# Engineering a minibinder against a bacterial DUF4926 protein

The target is a bacterial DUF4926 domain-containing protein.

Target sequence: MTATALRQAIDSGKPFRLRSGDGAVIDVPTRDHAFVNPTGRLVVVFTDDDGARVLDVALVTAIDYDKAPEDLSGNGGR

Starting binder sequence: GPEDDTMTVIIGDTTIRLSKEDSPEAILDKVIDKIFPGMSEEELEELKEMAYAKLEEYQKKFPDPKRARRAVIIVAAIVALP

Folding the sequences together gives this model.
């Protein structure tokens, strides 16, 4: 996945899921749950336990919009 | 017990268990030490100092504890880049 495509998905504010090449599937419910680093090599996704998964953007294989957005918070994060 | 108040940071294939009671500096130290086990002491210290400075900026701007913890994890992940 390119960093540009991932940033566009995050900036859309729509909920989506990341798929990675190692089989991980990670929910991104709002734009505030994912942060792409300045070089675009890493994405940090916050999880329900207040922890995080840090993924190599190059290993992200898909962005899936799975559900109708019910709690979009498109105003977060600068 | 108090260990039930834990959270997990996963970076690649590395899993780091943290306490929600860990200080911001302790979280940065644990993540940086786990990610860069072969880095020299001088390089680690430089990375930690950069991470501490960045964290201090976020804590002044965002005093909410939940946002502050997220900022710690973001800073740790960013400095973990090759």
């Amino acid at each position: 996945m390119t960093a540009t495509a991932l940033r566009q998905a995050i900036d859309s504010g729509k909920p989506f899921r990341l798929r990675s090449g190692d089989g991980a599937v990670i929910d991104v419910p709002t734009r505030d749950h994912a942060f792409v680093n300045p070089t675009g090599r890493l994405v940090v996704v916050f999880t329900d336990d207040d922890g995080a998964r840090v993924l190599d953007v190059a290993l992200v294989t898909a962005i899936d919009y799975d559900k109708a957005p019910e709690d979009l918070s498109g105003n977060g994060g600068r | 017990g108090p260990e039930d108040d834990t959270m997990t940071v996963i970076i690649g294939d590395t899993t780091i268990r943290l306490s929600k009671e860990d200080s911001p500096e302790a979280i940065l130290d644990k993540v940086i030490d786990k990610i860069f086990p072969g880095m020299s002491e001088e390089e680690l210290e430089e990375l930690k100092e950069m991470a501490y400075a960045k964290l201090e900026e976020y804590q002044k701007k965002f005093p909410d504890p939940k946002r502050a913890r997220r900022a710690v994890i973001i800073v740790a992940a960013i400095v973990a880049l090759p």

All structures and outcomes here are computational predictions, untested by experiment.

## Variant 1: I11→P and L81→M

Binder I11, in strand 1, rests against target V54, while binder L81, in the terminal loop, touches target L42. The predicted effect is strongly negative, and the starting design remains the template.

The variant cannot be placed reliably on the target. Proline lacks a backbone NH and fits strands poorly, so it may disrupt strand 1, although the methionine could also contribute.

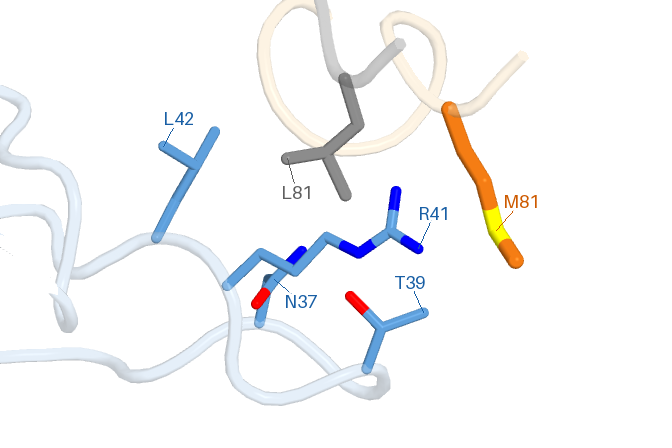
L81→M with the variant laid onto the template's pose, showing the old side chain in gray, the new in orange, and target N37, T39, R41 and L42 in blue. Only one of the repeated predictions is pictured each time, with dashes for its possible hydrogen bonds; the discussion ignores those that don't recur across predictions.

## Variant 2: I10→V and I74→V

Binder I10 pairs with target A52 and V54 through backbone hydrogen bonds and touches target R53. I74, in binder helix 3, lies against target F35 and F46. The predicted effect is neutral, so the template stays.

V10 preserves the strand pairing, as expected of another β-branched residue. V74 keeps its aromatic neighbours and adds target V44, but binder M7 loses target G51 and binder I73 loses target F46. These small changes may offset one another.

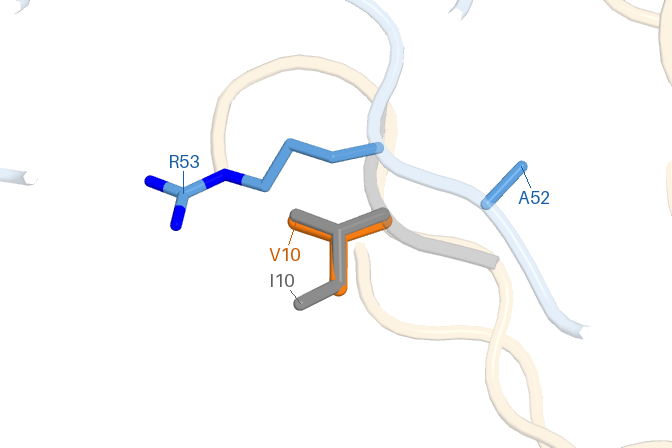
I10→V beside target A52 and R53.

## Variant 3: R70→Q and I74→K

In binder helix 3, R70 hydrogen-bonds to target H33 and leans on target F46, while I74 contacts target F35 and F46. Together the mutations have a positive predicted effect, and both enter the template.

Q70 gives up the hydrogen bond but stays against F46. K74 touches the same rings as isoleucine, plausibly through its long hydrocarbon stem. Binder A77 gains a backbone hydrogen bond to target N37, binder I73 shifts from target F46 to V44, and strand 1 releases target D49. The helix may sit better, but neither mutation can be credited alone.

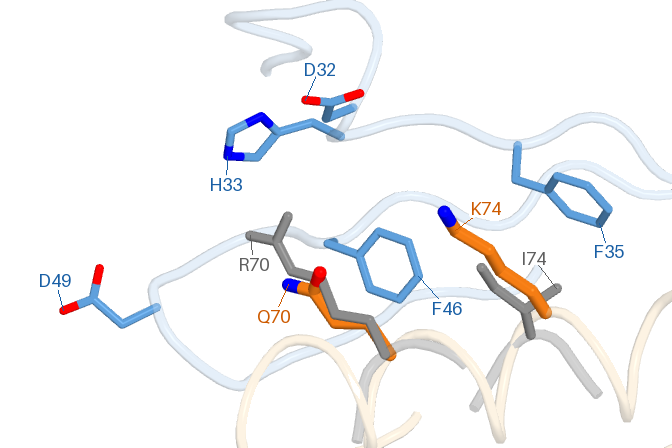
I74→K and R70→Q with target D32, H33, F35, F46 and D49.

## Variant 4: I11→L and K66→R

Binder I11 contacts target V54, and K66, in binder helix 3, only grazes target D50. The predicted effect is negative, and neither mutation is kept.

L11 still meets V54, R66 lies against D50, and binder I73 regains target F46, so the contacts do not explain the decline. One possibility is that leucine, lacking a β-branch, supports the strand less well.

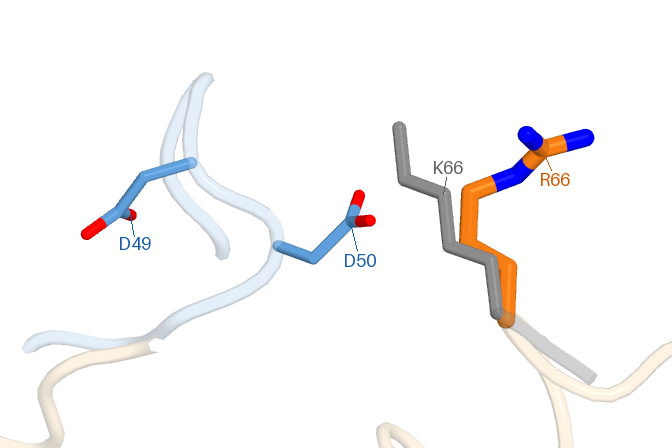
K66→R near target D49 and D50.

## Variant 5: L81→D

In the current template, binder L81 has no stable contact with the target. Aspartate here has a positive predicted effect and is carried forward.

D81 hydrogen-bonds to target N37 and T39, nestles against T39 and R41, and forms a salt bridge with R41. This target loop offers hydrogen-bond donors and a positive charge, which a carboxylate can use and leucine cannot. That match probably explains the gain.

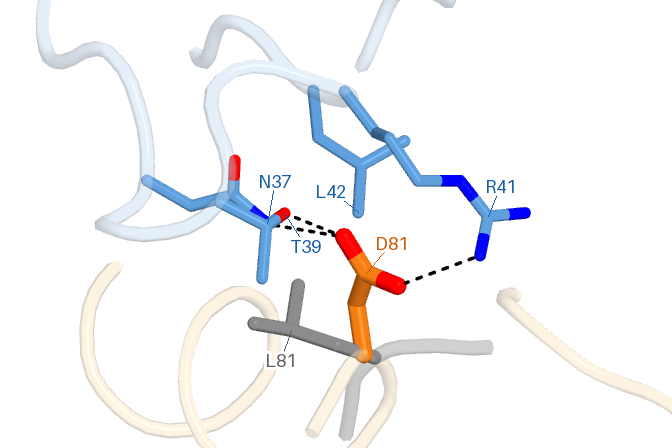
L81→D with target N37, T39, R41 and L42.

## Variant 6: I11→V and F36→L

Binder I11 touches target V54, and F36, in a binder loop, rests on target R41. With a neutral predicted effect, this pair leaves the template unchanged.

V11 retains its contact, and binder G12 gains a backbone hydrogen bond with target V54, while L36 loses hold of R41. Extended strand pairing may compensate for that loss, or both changes may matter little.

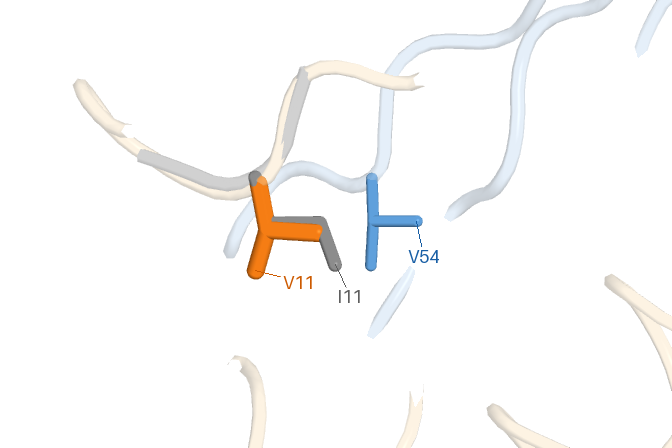
I11→V beside target V54.

## Variant 7: I78→L

Binder I78, in helix 3, sits against target F35 and P38. The predicted effect is strongly negative, so isoleucine stays.

L78 keeps P38 but loses F35. Elsewhere, binder K20 loses its salt bridge to target D50, and binder D81 its hydrogen bond to target N37. Because leucine and isoleucine are isomers, shape is the likely cause: moving the branch seems to unsettle even distant parts of the interface.

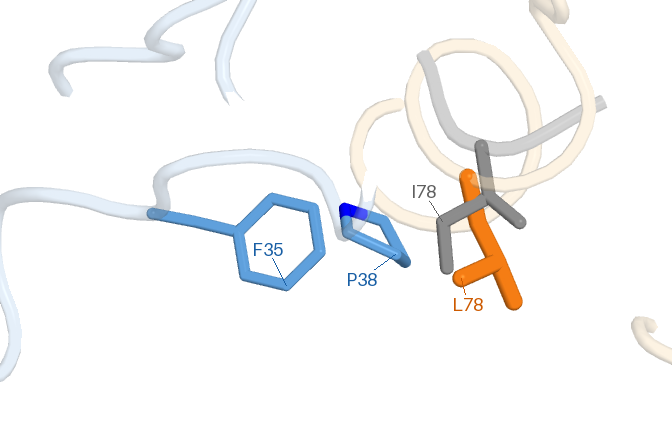
I78→L with target F35 and P38.

## Variant 8: K66→N

In the present template, binder K66 lies against target D50 and forms a salt bridge with it. Asparagine has a large negative predicted effect and is not retained.

N66 still touches D50 and hydrogen-bonds to it, and binder I73 gains target A52. A neutral hydrogen bond is apparently a poor substitute for lysine's charge and reach.

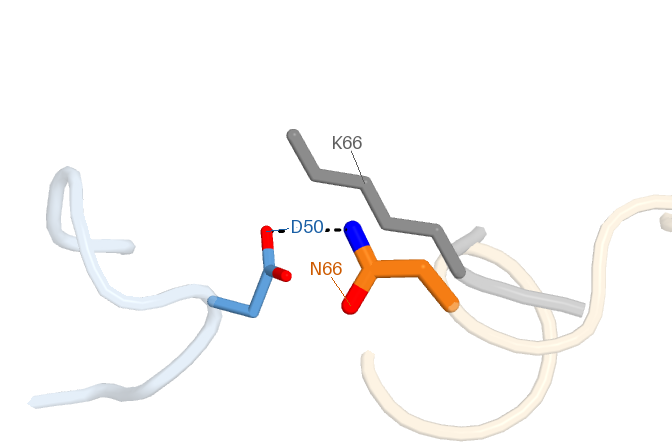
K66→N beside target D50.

## Variant 9: R69→Y and I73→W

Both residues belong to binder helix 3, where R69 brushes target D50 and I73 contacts target V44. The template stands, because the predicted effect is strongly negative.

Y69 remains at the margin of D50. W73 trades V44 for target F46 and A52, and binder D81 loses its hydrogen bond to target N37. The bulky indole may displace the helix, though removing a positive charge near D50 could also be costly.

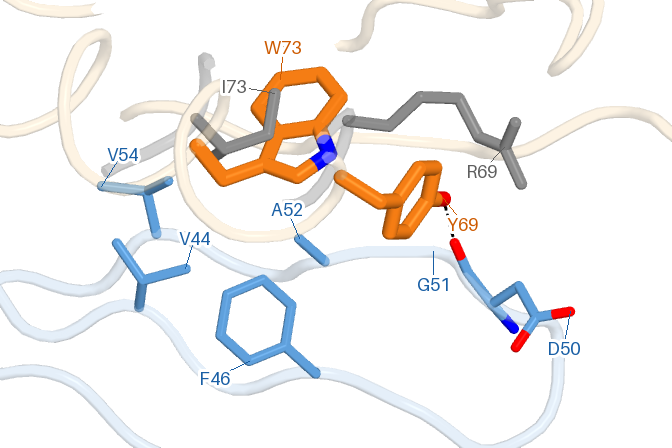
I73→W and R69→Y with target V44, F46, D50 and A52 among the residues drawn.

## Variant 10: M7→R and F36→L

Binder M7, in strand 1, lies over target D50 and G51, while binder F36 touches target R41. The predicted effect is sharply negative, and both mutations are dropped.

R7 forms a salt bridge with D50 and hydrogen-bonds to the backbone of target D49, but binder K20 loses its own bridge to D50. L36 again leaves R41. Since F36→L is tolerated in variant 6, suspicion falls on R7, which may compete with K20.

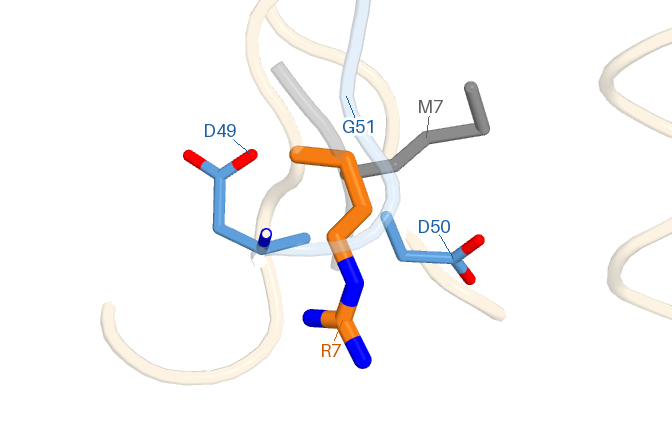
M7→R with target D49, D50 and G51.

## Variant 11: I27→M and A51→G

Neither I27 in binder helix 1 nor A51 in binder helix 2 makes lasting contact with the target. The predicted effect is positive, and this variant becomes the template.

The new residues also stay off the interface. Binder V9 and I73 now touch target A52, while binder K20 loses its close packing with target D50 but keeps the salt bridge. A small adjustment within the binder's fold may be responsible, though the contacts establish neither the mechanism nor which mutation matters.

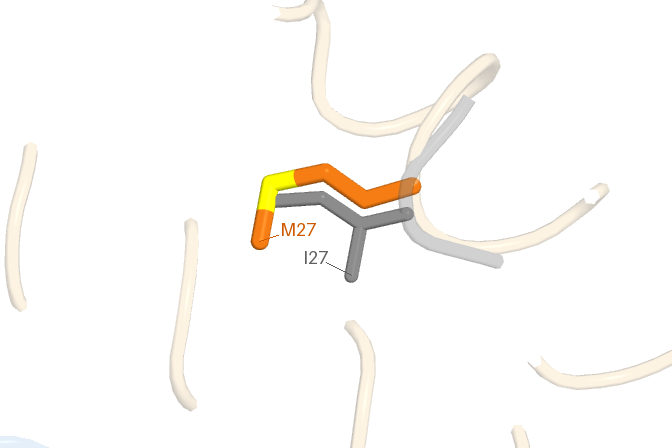
I27→M, with no target residue near enough to draw.

## Variant 12: E41→K and I73→V

Binder E41, in helix 2, has no regular target partner, whereas binder I73 meets target V44 and A52. The predicted effect is negligible, and the template is unchanged.

K41 remains off the interface, and V73 keeps the same partners as isoleucine. This hydrophobic patch appears to accept a slightly smaller β-branched side chain.

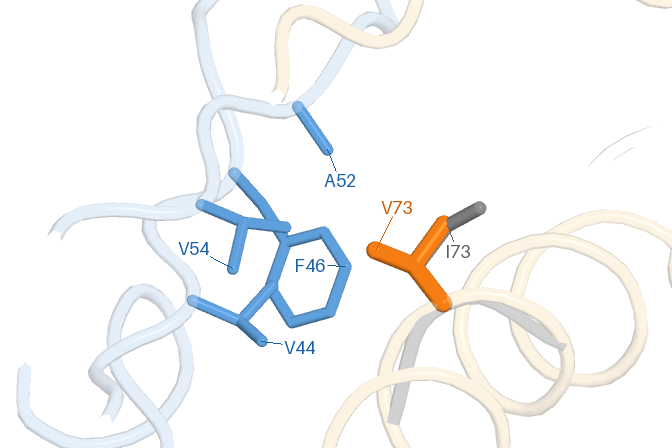
I73→V with target V44, F46, A52 and V54.

## Variant 13: T8→E and K20→R

Binder T8 pairs its backbone with target A52, and K20, in a binder loop, forms a salt bridge with target D50. A negative predicted effect keeps the pair out of the template.

E8 preserves the pairing. R20 bridges to D50 and adds a hydrogen bond to the backbone of target D49, but binder K66 loses its salt bridge, and binder M7 slides from target G51 to D50. Displacing K66 is a plausible cost, given variant 8. Glutamate may also be unfavorable near this acidic region.

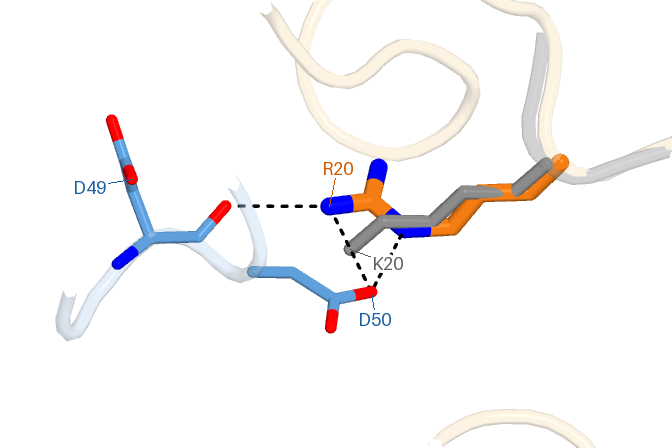
K20→R near target D49 and D50.

## Variant 14: E45→N and Q59→E

E45 and Q59 lie in binder helix 2, without persistent target contacts. Their replacement is neutral in predicted effect and is not adopted.

Neither N45 nor E59 engages the target, which probably explains why these polar exchanges matter so little.

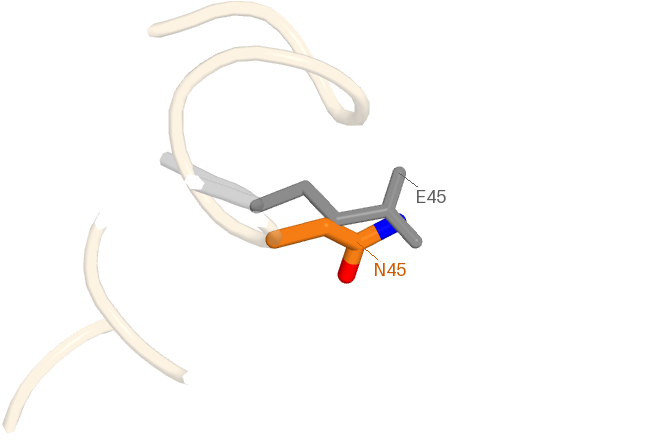
E45→N, with no target residue within drawing range.

## Variant 15: M7→R and K74→Y

Binder M7 touches target G51, and binder K74 lies across target F35 and F46. Here the predicted effect is strongly negative, leaving the template as it is.

No dependable arrangement of the complex emerges, so new contacts cannot be read. M7→R also appears in the poor variant 10 and is again suspect. A rigid tyrosine might additionally crowd the target's phenylalanines.

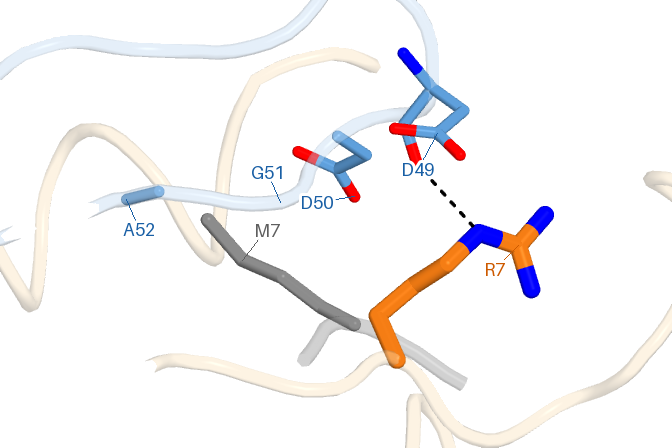
M7→R with target D49, D50, G51 and A52.

## Variant 16: T8→L and I78→G

Binder T8 hydrogen-bonds through its backbone to target A52, while binder I78 rests on target F35 and P38. The predicted effect is large and negative, and neither mutation is kept.

L8 maintains the pairing, but G78 only skims target F35, N37 and P38. Binder K20 loses its bridge to target D50, binder I73 leaves target A52, and binder D81 loses its bond to target N37. The resemblance to variant 7 points to glycine, which removes the side chain and tends to weaken helices, although L8 may contribute.

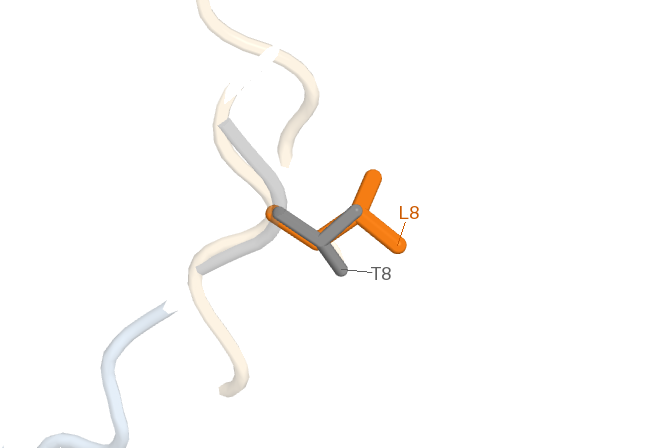
T8→L, with no target residue close enough to show.

## Variant 17: E43→R and E46→R

Binder E43 and E46, in helix 2, have no consistent contact with the target. Reversing their charges has a neutral predicted effect, so the template keeps both glutamates.

Neither arginine finds a target partner. Extra positive charge seems to offer little when it does not reach the target's acidic residues.

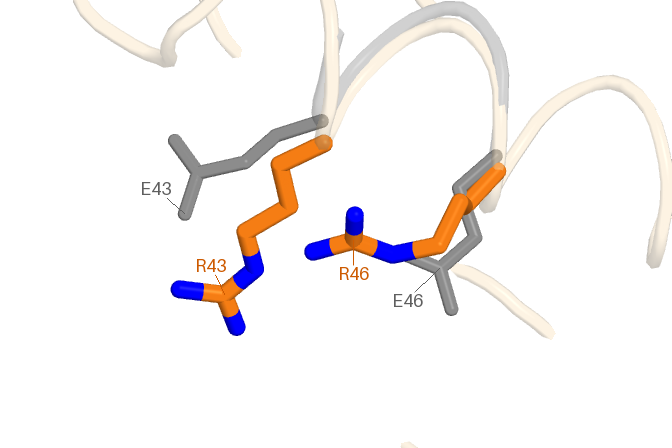
E43→R and E46→R, with no target residue near enough to appear.

## Variant 18: K66→E and D81→L

Binder K66 forms a salt bridge with target D50. Binder D81 forms another with target R41 and hydrogen-bonds to target N37 and T39. The predicted effect is strongly negative, and the template holds.

E66 places a negative charge beside D50, while L81 touches target R41 and L42 without any of aspartate's polar bonds. Variants 5 and 8 suggest that both mutations contribute.

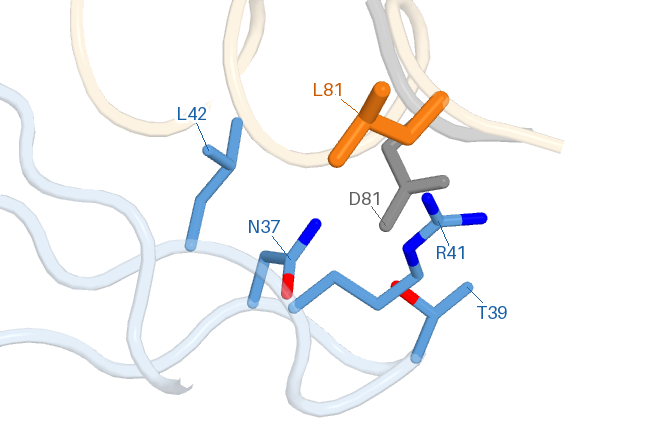
D81→L with target N37, T39, R41 and L42.

## Variant 19: Y58→D and A77→E

Y58, in binder helix 2, makes glancing contact with target F35. A77, in binder helix 3, hydrogen-bonds through its backbone to target N37. The pair has a strongly negative predicted effect and is discarded.

The binder's position on the target becomes uncertain. Glutamate may force a larger, charged group against a mostly hydrophobic surface, or losing the tyrosine may weaken the binder's fold. This variant cannot separate the two.

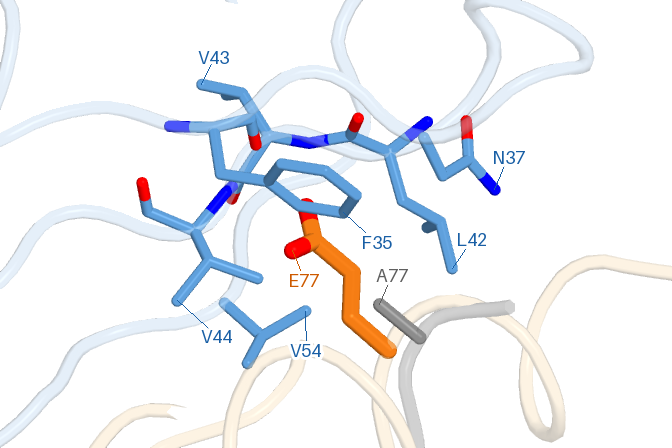
A77→E with the variant laid onto the template's pose, showing target F35, N37, L42, V43, V44 and V54.

## The resulting design

The best design is variant 11, which carries I27→M, A51→G, R70→Q, I74→K and L81→D. Relative to the start, their combined predicted effect is strongly positive, and the interface is modelled with confidence.

Final binder sequence: GPEDDTMTVIIGDTTIRLSKEDSPEAMLDKVIDKIFPGMSEEELEELKEMGYAKLEEYQKKFPDPKRARQAVIKVAAIVADP

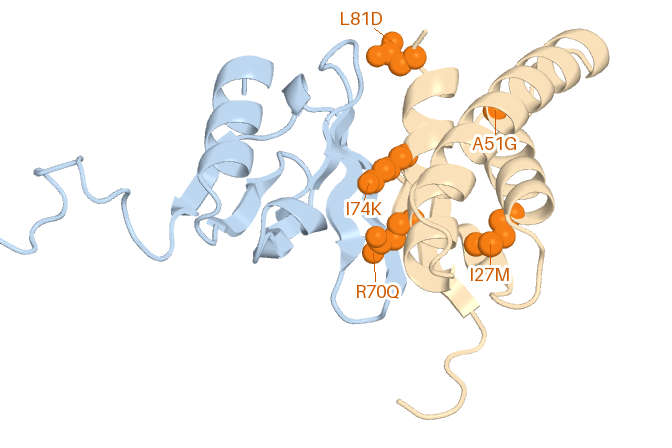
The whole final complex, with the target in pale blue, the binder in pale orange, and side chains that differ from the start as orange spheres.

## What this target wants from a binder

The predictions favor a binder strand whose backbone at positions 8 and 10 pairs with target A52 and V54. The β-branched residues isoleucine and valine both appear to suit binder positions 10 and 11.

Alongside that strand, they favor a closely fitted helix. Binder Q70 and K74 cover target F46, with K74 also reaching target F35. Isoleucine or valine at binder position 73 meets target V44 and A52, and the backbone of binder A77 bonds to target N37. Binder position 78 prefers isoleucine against target F35 and P38, where even leucine fares much worse.

Charge is favored where it has a specific partner: lysines at binder positions 20 and 66 for target D50, and aspartate at binder position 81 for target N37, T39 and R41. Away from the interface, binder M27 and G51 are favored as a pair, while the polar exchanges tried on helix 2 make little difference.

The predictions argue most directly against reshaping binder I78 or removing the charge of binder K66 or D81. Evidence from paired mutations also cautions against proline in the binder's strand, arginine at positions 7, 20 or 66, large aromatics at 73 or 74, and acidic residues at 58 or 77.